A nanobody against a KMT5A-like N-lysine methyltransferase

The starting design is a nanobody (VHH) modelled with all three CDR loops against an N-lysine methyltransferase KMT5A-like protein from Autobranchia. All structures and binding effects described here are computed, not measured. Numbering is sequential along each chain and follows no antibody scheme.

Target sequence: MDKKSRTKRKSPLCEAQHWLKENKDPPGFAISTYPTKGRGIITTIYRRKGDFLLHYAGEVISGKEGERREKLGSSGFRFFYRNGRKDLCVDATDETGRFGRLVNHGDKKERNAIMKGIDGHWLLFAISDIDIGDEILYDYGIEELPWKKILENVMICLTYI

Starting design: EVQLVESGGGLVQAGGFLRLSCELRGSSFSFYASAWFRQAPGKEREFVAGMVRGRIYREFVKGRFTISRDNAKSTVYLQMSSLKPEDTAIYFCARGRYSFGLYSGDGYDYWGRGTQVTVSS

Structure prediction before any mutation:
Amino acid sequence: MDKKSRTKRKSPLCEAQHWLKENKDPPGFAISTYPTKGRGIITTIYRRKGDFLLHYAGEVISGKEGERREKLGSSGFRFFYRNGRKDLCVDATDETGRFGRLVNHGDKKERNAIMKGIDGHWLLFAISDIDIGDEILYDYGIEELPWKKILENVMICLTYI
Amino acid sequence: EVQLVESGGGLVQAGGFLRLSCELRGSSFSFYASAWFRQAPGKEREFVAGMVRGRIYREFVKGRFTISRDNAKSTVYLQMSSLKPEDTAIYFCARGRYSFGLYSGDGYDYWGRGTQVTVSS
Repeated sequence: MDKKSRTKRKSPLCEAQHWLKENKDPPGFAISTYPTKGRGIITTIYRRKGDFLLHYAGEVISGKEGERREKLGSSGFRFFYRNGRKDLCVDATDETGRFGRLVNHGDKKERNAIMKGIDGHWLLFAISDIDIGDEILYDYGIEELPWKKILENVMICLTYI
Repeated sequence: EVQLVESGGGLVQAGGFLRLSCELRGSSFSFYASAWFRQAPGKEREFVAGMVRGRIYREFVKGRFTISRDNAKSTVYLQMSSLKPEDTAIYFCARGRYSFGLYSGDGYDYWGRGTQVTVSS
């Protein structure tokens, strides 16, 4: 059951659903390049703790197919996971213009975002306020179970007419 | 059949260094996540360092331990420096296909039998 119908029109999960439906990244991000670690993603607007940030977008394939591709050439952009009994992979190797694949790792002291598996998607949320120009960083060693079953119900953003 | 073989453990004086090796044998299975864990007597097994998608070199030992790998040799390393008596433990290598559960160990399919590291004062 969706429990968030009365606080704000744009809860973080509602924002995530919107951008998943649009199959686009939200505005307010830019690519930044670093001498040793390559590309990363910065925010160009202020972010509040809890805000939805980015979707780790890519081709969802079986874990077996992901492994086959990885043997042909490692890319660093294949995100392997399990959903129930299914071994799966988000293959974000292709340069599609999407930003989620470019978000870098930050350790416990540096990170400002968390990657969560929700309703078949890997989604980044802010865990602290993030200033304009700050790099988005999450801990690649995700600790929680990959699929938090938020709801078997559909999340609905409520707006008044 | 897949097997992880750790080596490089031993007795070392405080302030010394060791390099642990973990060789994957019996499969060309890809190495999406690699990690080292340790277990001291009477304690729970704990995460030391891990690597996924070529990232996360050091986690809990603040620049003293560095994880690395050599894909041609199917081997993962733990470079240990500035060793302290509290680092005394059995060190285990873990490898897996998943990008989650890396600190708890739930995301790893294969575990080595461990190699002893003893740091004397």

CDR1 rests on the target helix carrying Glu67 and Glu70, and CDR2 gathers around target Tyr140. CDR3 pairs its backbone with the target strand at Phe80 and the target loop at Ile142. Each design below is compared with the parent sequence, the best one up to that point.

Design 1. Y103F leaves the nanobody a weaker predicted binder. In the parent, CDR3 Tyr103 hydrogen-bonds to target Asp139 and lies against Gly141 and Glu143. Phenylalanine keeps the ring but lacks the hydroxyl, which may matter in this particular pose. The variant cannot be placed reliably enough to confirm this.

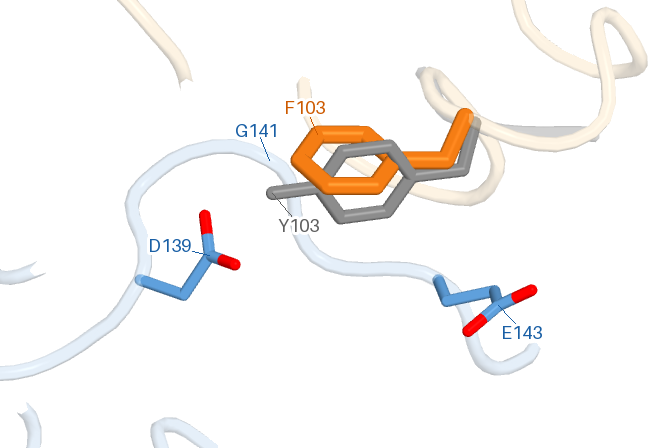
Y103F laid onto the parent pose near target Asp139, Gly141 and Glu143, with the old side chain gray, the new one orange and target residues blue. Here and below, any dashes link polar atoms that lie close in one sampled model; some don't hold up in repeat predictions, and the text doesn't count them.

Design 2. Our model suggests that R55Y with S99D hinders recognition of the target. CDR2 Arg55 originally hydrogen-bonds to target Asn104, while CDR3 Ser99 sits against target Phe79 and pairs with the Phe80 backbone. A carboxylate may be poorly solvated among these rings, but the variant's pose is uncertain and either mutation could be responsible.

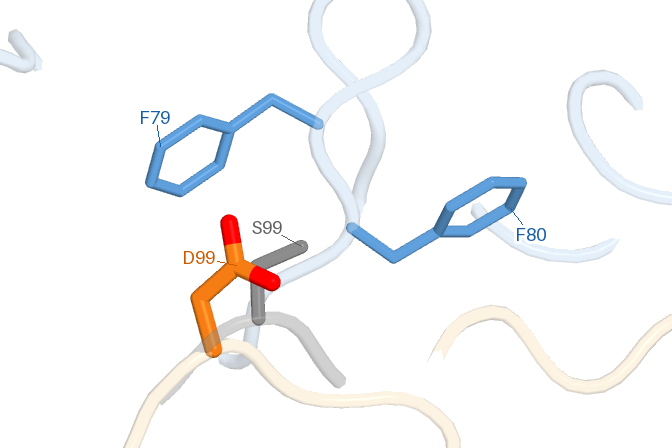
S99D beside target Phe79 and Phe80.

Design 3. The verdict on S30G, R97L and L102V together is reduced predicted binding. In the parent, Ser30 touches target Glu70, Leu102 touches target Gly141, and Arg97 lies near the like charge of target Arg82. Removing that repulsion could help, but any benefit is hidden in a combination that yields no dependable pose.

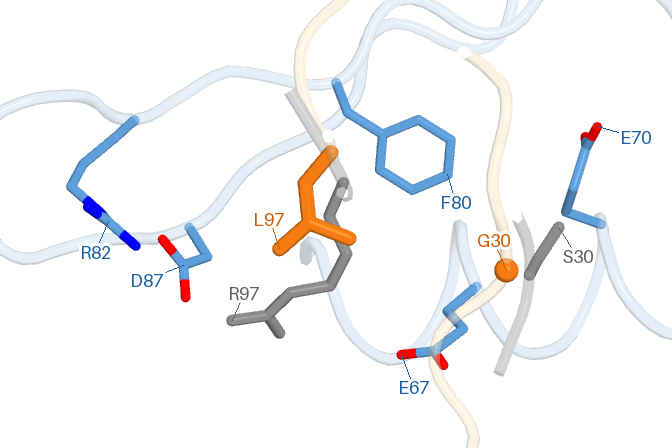
R97L and S30G with target Glu67, Glu70, Phe80, Arg82 and Asp87.

Design 4. S28G, S99L and F100D together make a weaker binder in the prediction, with no clear placement. Ser28 only grazes target Lys71, whereas Ser99 adjoins the target strand and Phe100 packs against target Tyr81 and Ile142. Putting a charge on that hydrophobic surface is a plausible cost, as is crowding at position 99.

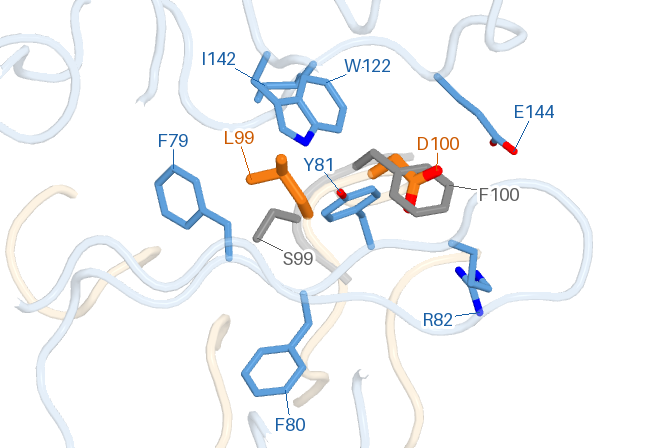
S99L and F100D among target Phe79, Phe80, Tyr81, Trp122 and Ile142.

Design 5. Our model suggests that R53K impairs recognition. CDR2 Arg53 lies against target Gly76, Phe79 and Tyr140 and hydrogen-bonds to Tyr138. The lysine variant has no trustworthy pose. Since the charge is preserved, the flat guanidinium group, suited to both stacking and hydrogen bonding, is probably what matters.

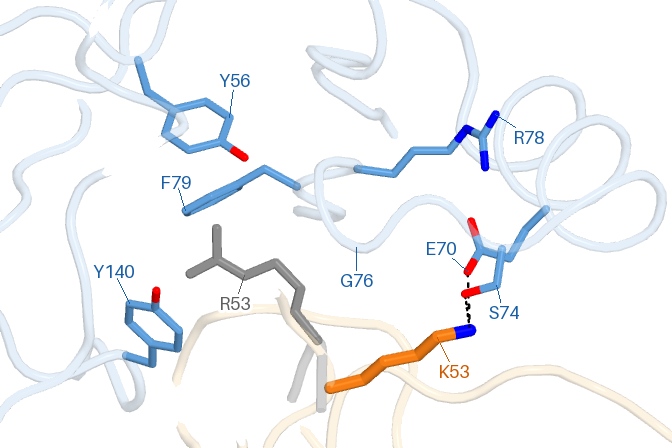
R53K near target Gly76, Arg78, Phe79 and Tyr140.

Design 6. For S30Y with R53Y, the computed verdict is reduced binding. Tyrosines replace the small residue beside target Glu70 and the arginine that bonds to target Tyr138. A rigid ring may not reproduce arginine's reach, although the unresolved pose and the paired mutations leave the cause open.

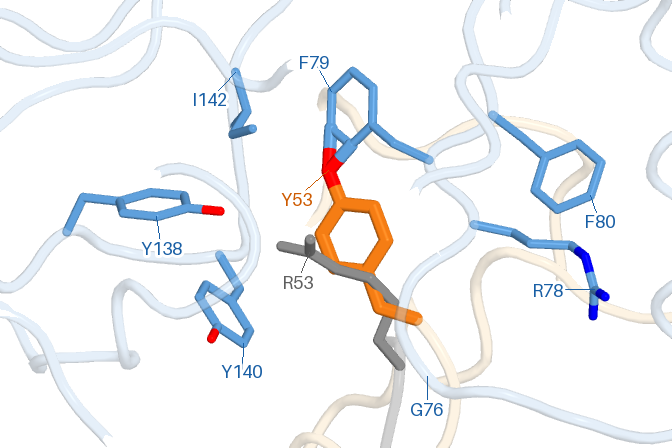
R53Y near target Gly76, Phe79, Tyr138 and Tyr140.

Design 7. I56F, S99M and Y103H leave a binder predicted to be weaker, again without a settled pose. The parent's Ile56 just brushes target His105, while Ser99 meets target Phe79 and Tyr103 bonds to target Asp139. Like aspartate and leucine, methionine may be too large for position 99, but none of these is tested alone.

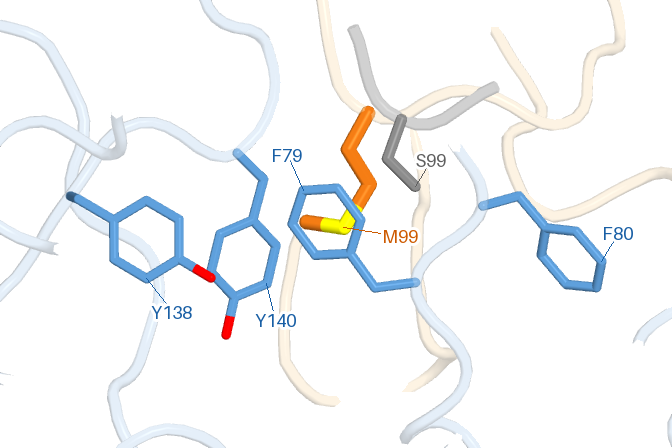
S99M with target Phe79, Phe80, Tyr138 and Tyr140.

Design 8. Our model suggests that Y32R with V52I enhances recognition. CDR1 Tyr32 packs against target Glu67, Glu70 and Phe80; arginine keeps the Phe80 contact and forms a salt bridge with Glu67. Ile52 touches target Tyr140 as valine does, and Ser30 loses contact with target Glu70. Charge pairing with the acidic helix is the likelier source of the gain, though it is not isolated. Both mutations enter the parent sequence.

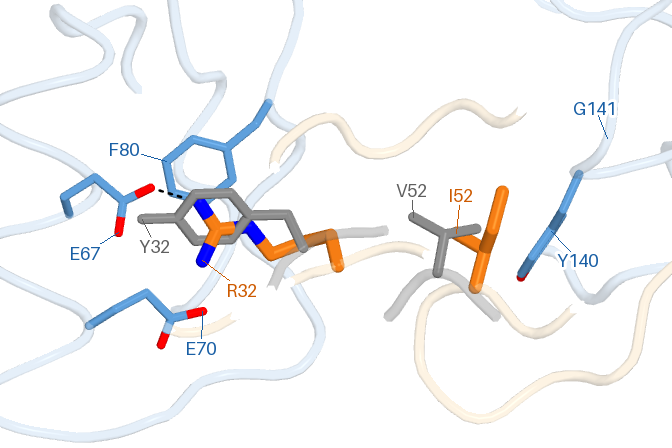
Y32R and V52I with target Glu67, Glu70, Phe80 and Tyr140.

Design 9. The verdict on F100G with Y103L is sharply reduced predicted binding. In the new parent, Phe100 nestles among target Phe79, Tyr81, Trp122, Ile142 and Pro146, and Tyr103 still bonds to target Asp139. The mutations remove both the ring from that hydrophobic pocket and the hydroxyl near the loop, and no convincing pose emerges.

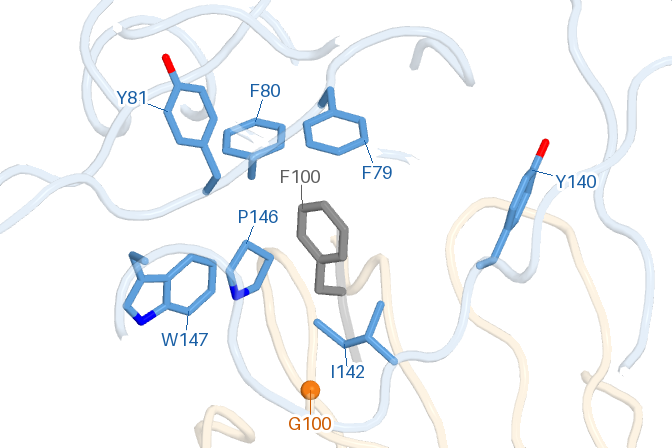
F100G laid onto the parent pose among target Phe79, Tyr81, Ile142, Pro146 and Trp147.

Design 10. F100G alone leaves a much weaker predicted binder, also without a reliable placement. This mutation is therefore sufficient for a large loss. Glycine probably leaves the target's hydrophobic pocket empty and makes CDR3 more flexible.

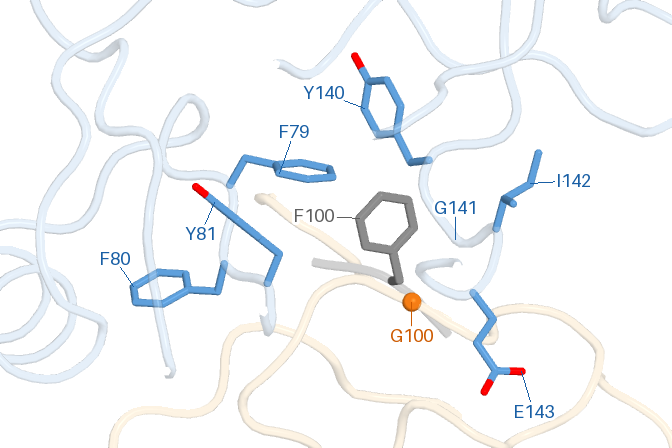
F100G near target Phe79, Tyr81, Tyr140 and Ile142.

Design 11. Our model suggests that Y57E has little effect on recognition. CDR2 Tyr57 rests on target His105, whereas glutamate makes no lasting contact. That packing appears dispensable in this pose. The parent sequence keeps tyrosine.

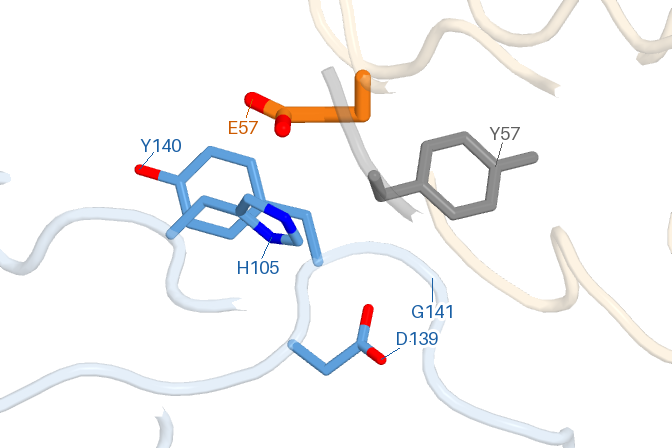
Y57E near target His105, Asp139, Tyr140 and Gly141.

Design 12. The verdict on S34M, I52V and Y103L is improved predicted binding. Neither serine nor methionine at 34 steadily touches the target, and the restored Val52 still meets target Tyr140. Leu103 gives up the bond to target Asp139 and only skims Glu143, so that bond is not a general requirement. The pose shifts: Ser28 gains a hydrogen bond to target Ser74, Phe31 gains packing against target Gly76 and Arg78, and Tyr98 loses its bond to target Asp87. Better seating of CDR1 may explain the gain, but no single mutation can be credited. All three are carried forward.

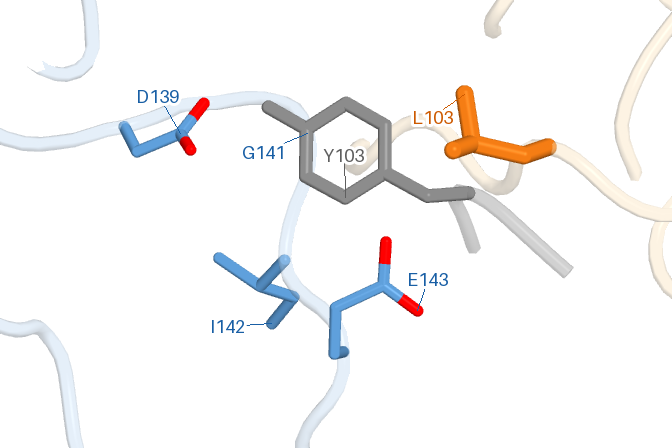
Y103L beside target Asp139, Gly141, Ile142 and Glu143.

Design 13. F31L, R53P and R95N together produce a far weaker predicted binder whose position is undetermined. The parent's Phe31 packs against target Tyr56 and the stretch from Gly76 to Phe79. Arg53 bonds to target Tyr138, and Arg95 lightly touches target Glu67. Leucine may fill the aromatic site less well, and proline cannot donate a hydrogen bond, but their effects are not separated.

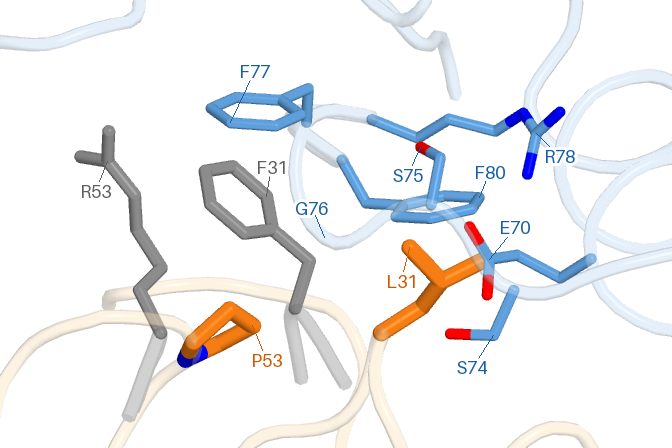
F31L and R53P laid onto the parent pose near target Ser74, Gly76, Phe77, Arg78 and Phe80.

Design 14. Our model suggests that G101T with L102V severely hinders recognition. Gly101 makes backbone hydrogen bonds with target Tyr140 and Ile142, and Leu102 packs against Ile142. Both replacements only graze this target loop. Arg58 also loses its salt bridge to target Asp139, which Tyr57 now touches. The beta-branched side chains probably obstruct the close approach that backbone pairing needs.

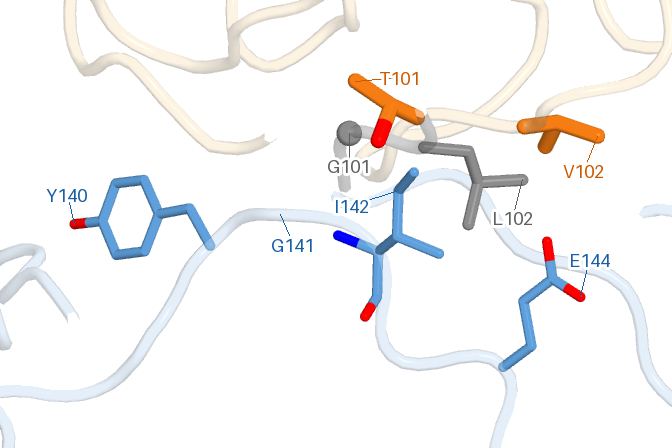
G101T and L102V against target Tyr140, Gly141, Ile142 and Glu144.

Design 15. The verdict on S27T is greatly improved predicted binding. CDR1 Ser27 is at the edge of contact with target Glu67, while threonine hydrogen-bonds to it. Elsewhere, Phe31 reaches target Tyr140, Arg53 bonds to the target Gly76 backbone, and Arg58 meets target Gly141. The added methyl may orient the hydroxyl and steady the loop. Thr27 joins the parent sequence.

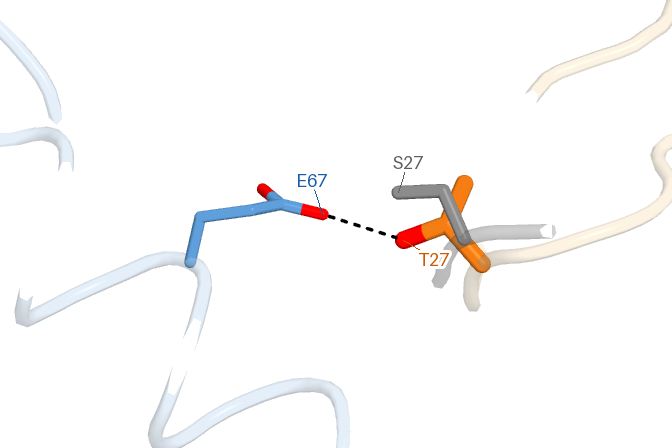
S27T beside target Glu67.

Design 16. F31P with F100R leaves a much weaker binder in the model. Pro31 loses the phenylalanine's packing around target Phe77 and Tyr140. Arg100 is out of the pocket at target Trp122 and only brushes Ser75. In the shifted pose, Arg53 gains contacts with target Phe79 and Tyr138, but Thr27 and Ser28 lose their bonds to target Glu67, Glu70 and Ser74. Removing both aromatic anchors is the likely cause.

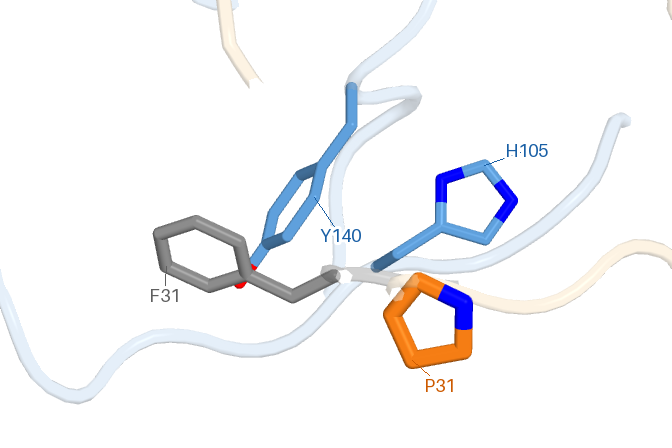
F31P, with the parent laid onto the new pose, near target His105 and Tyr140.

Design 17. Our model suggests that S30G, R53H and R55G together hinder recognition. The parent's Arg53 hydrogen-bonds to target Tyr140 and the backbones of target Gly76 and Arg101, and Arg55 bonds to target Asn104 and the Lys37 backbone. Neither shorter replacement holds a contact, and Gly30 scarcely reaches target Glu70. The pose moves, and a new salt bridge from Arg95 to target Glu67 apparently fails to compensate.

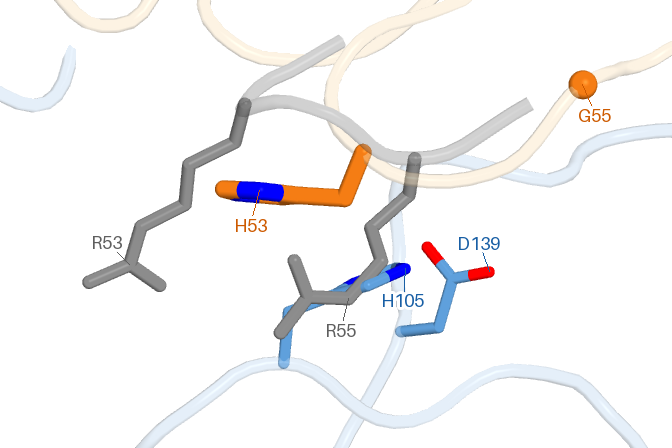
R53H and R55G, with the parent laid onto the new pose, near target His105 and Asp139.

The best overall is design 15, which carries S27T, Y32R, S34M and Y103L. It has a confidently modelled interface and is predicted to bind far better than the starting design.

Final design: EVQLVESGGGLVQAGGFLRLSCELRGTSFSFRAMAWFRQAPGKEREFVAGMVRGRIYREFVKGRFTISRDNAKSTVYLQMSSLKPEDTAIYFCARGRYSFGLLSGDGYDYWGRGTQVTVSS

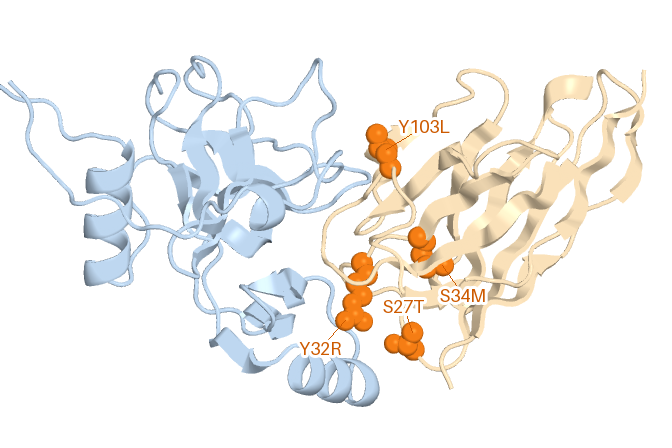
The final complex, with the target pale blue, the binder pale orange and side chains that differ from the start as orange spheres.

The predictions favor a binder with phenylalanine at 100 to fill the target's hydrophobic pocket, and probably another at 31 beside target Phe77 and Tyr140. They favor hydrogen-bond donors facing the acidic helix, with threonine at 27 and arginine at 32 both engaging target Glu67. Arginine suits position 53, where even lysine falls short, and Arg55 and Arg58 add polar contacts with target Asn104 and Asp139. Small residues at 99 and 101 appear to allow backbone pairing with target Phe80 and Ile142, while positions 57 and 103 are more permissive in some poses. The changes to avoid are emptying or charging the aromatic sites, shortening the CDR2 arginines, and adding bulk where the backbones meet. Single mutations support the preferences at 27, 53 and 100, and the other preferences are inferred from contacts and combined changes.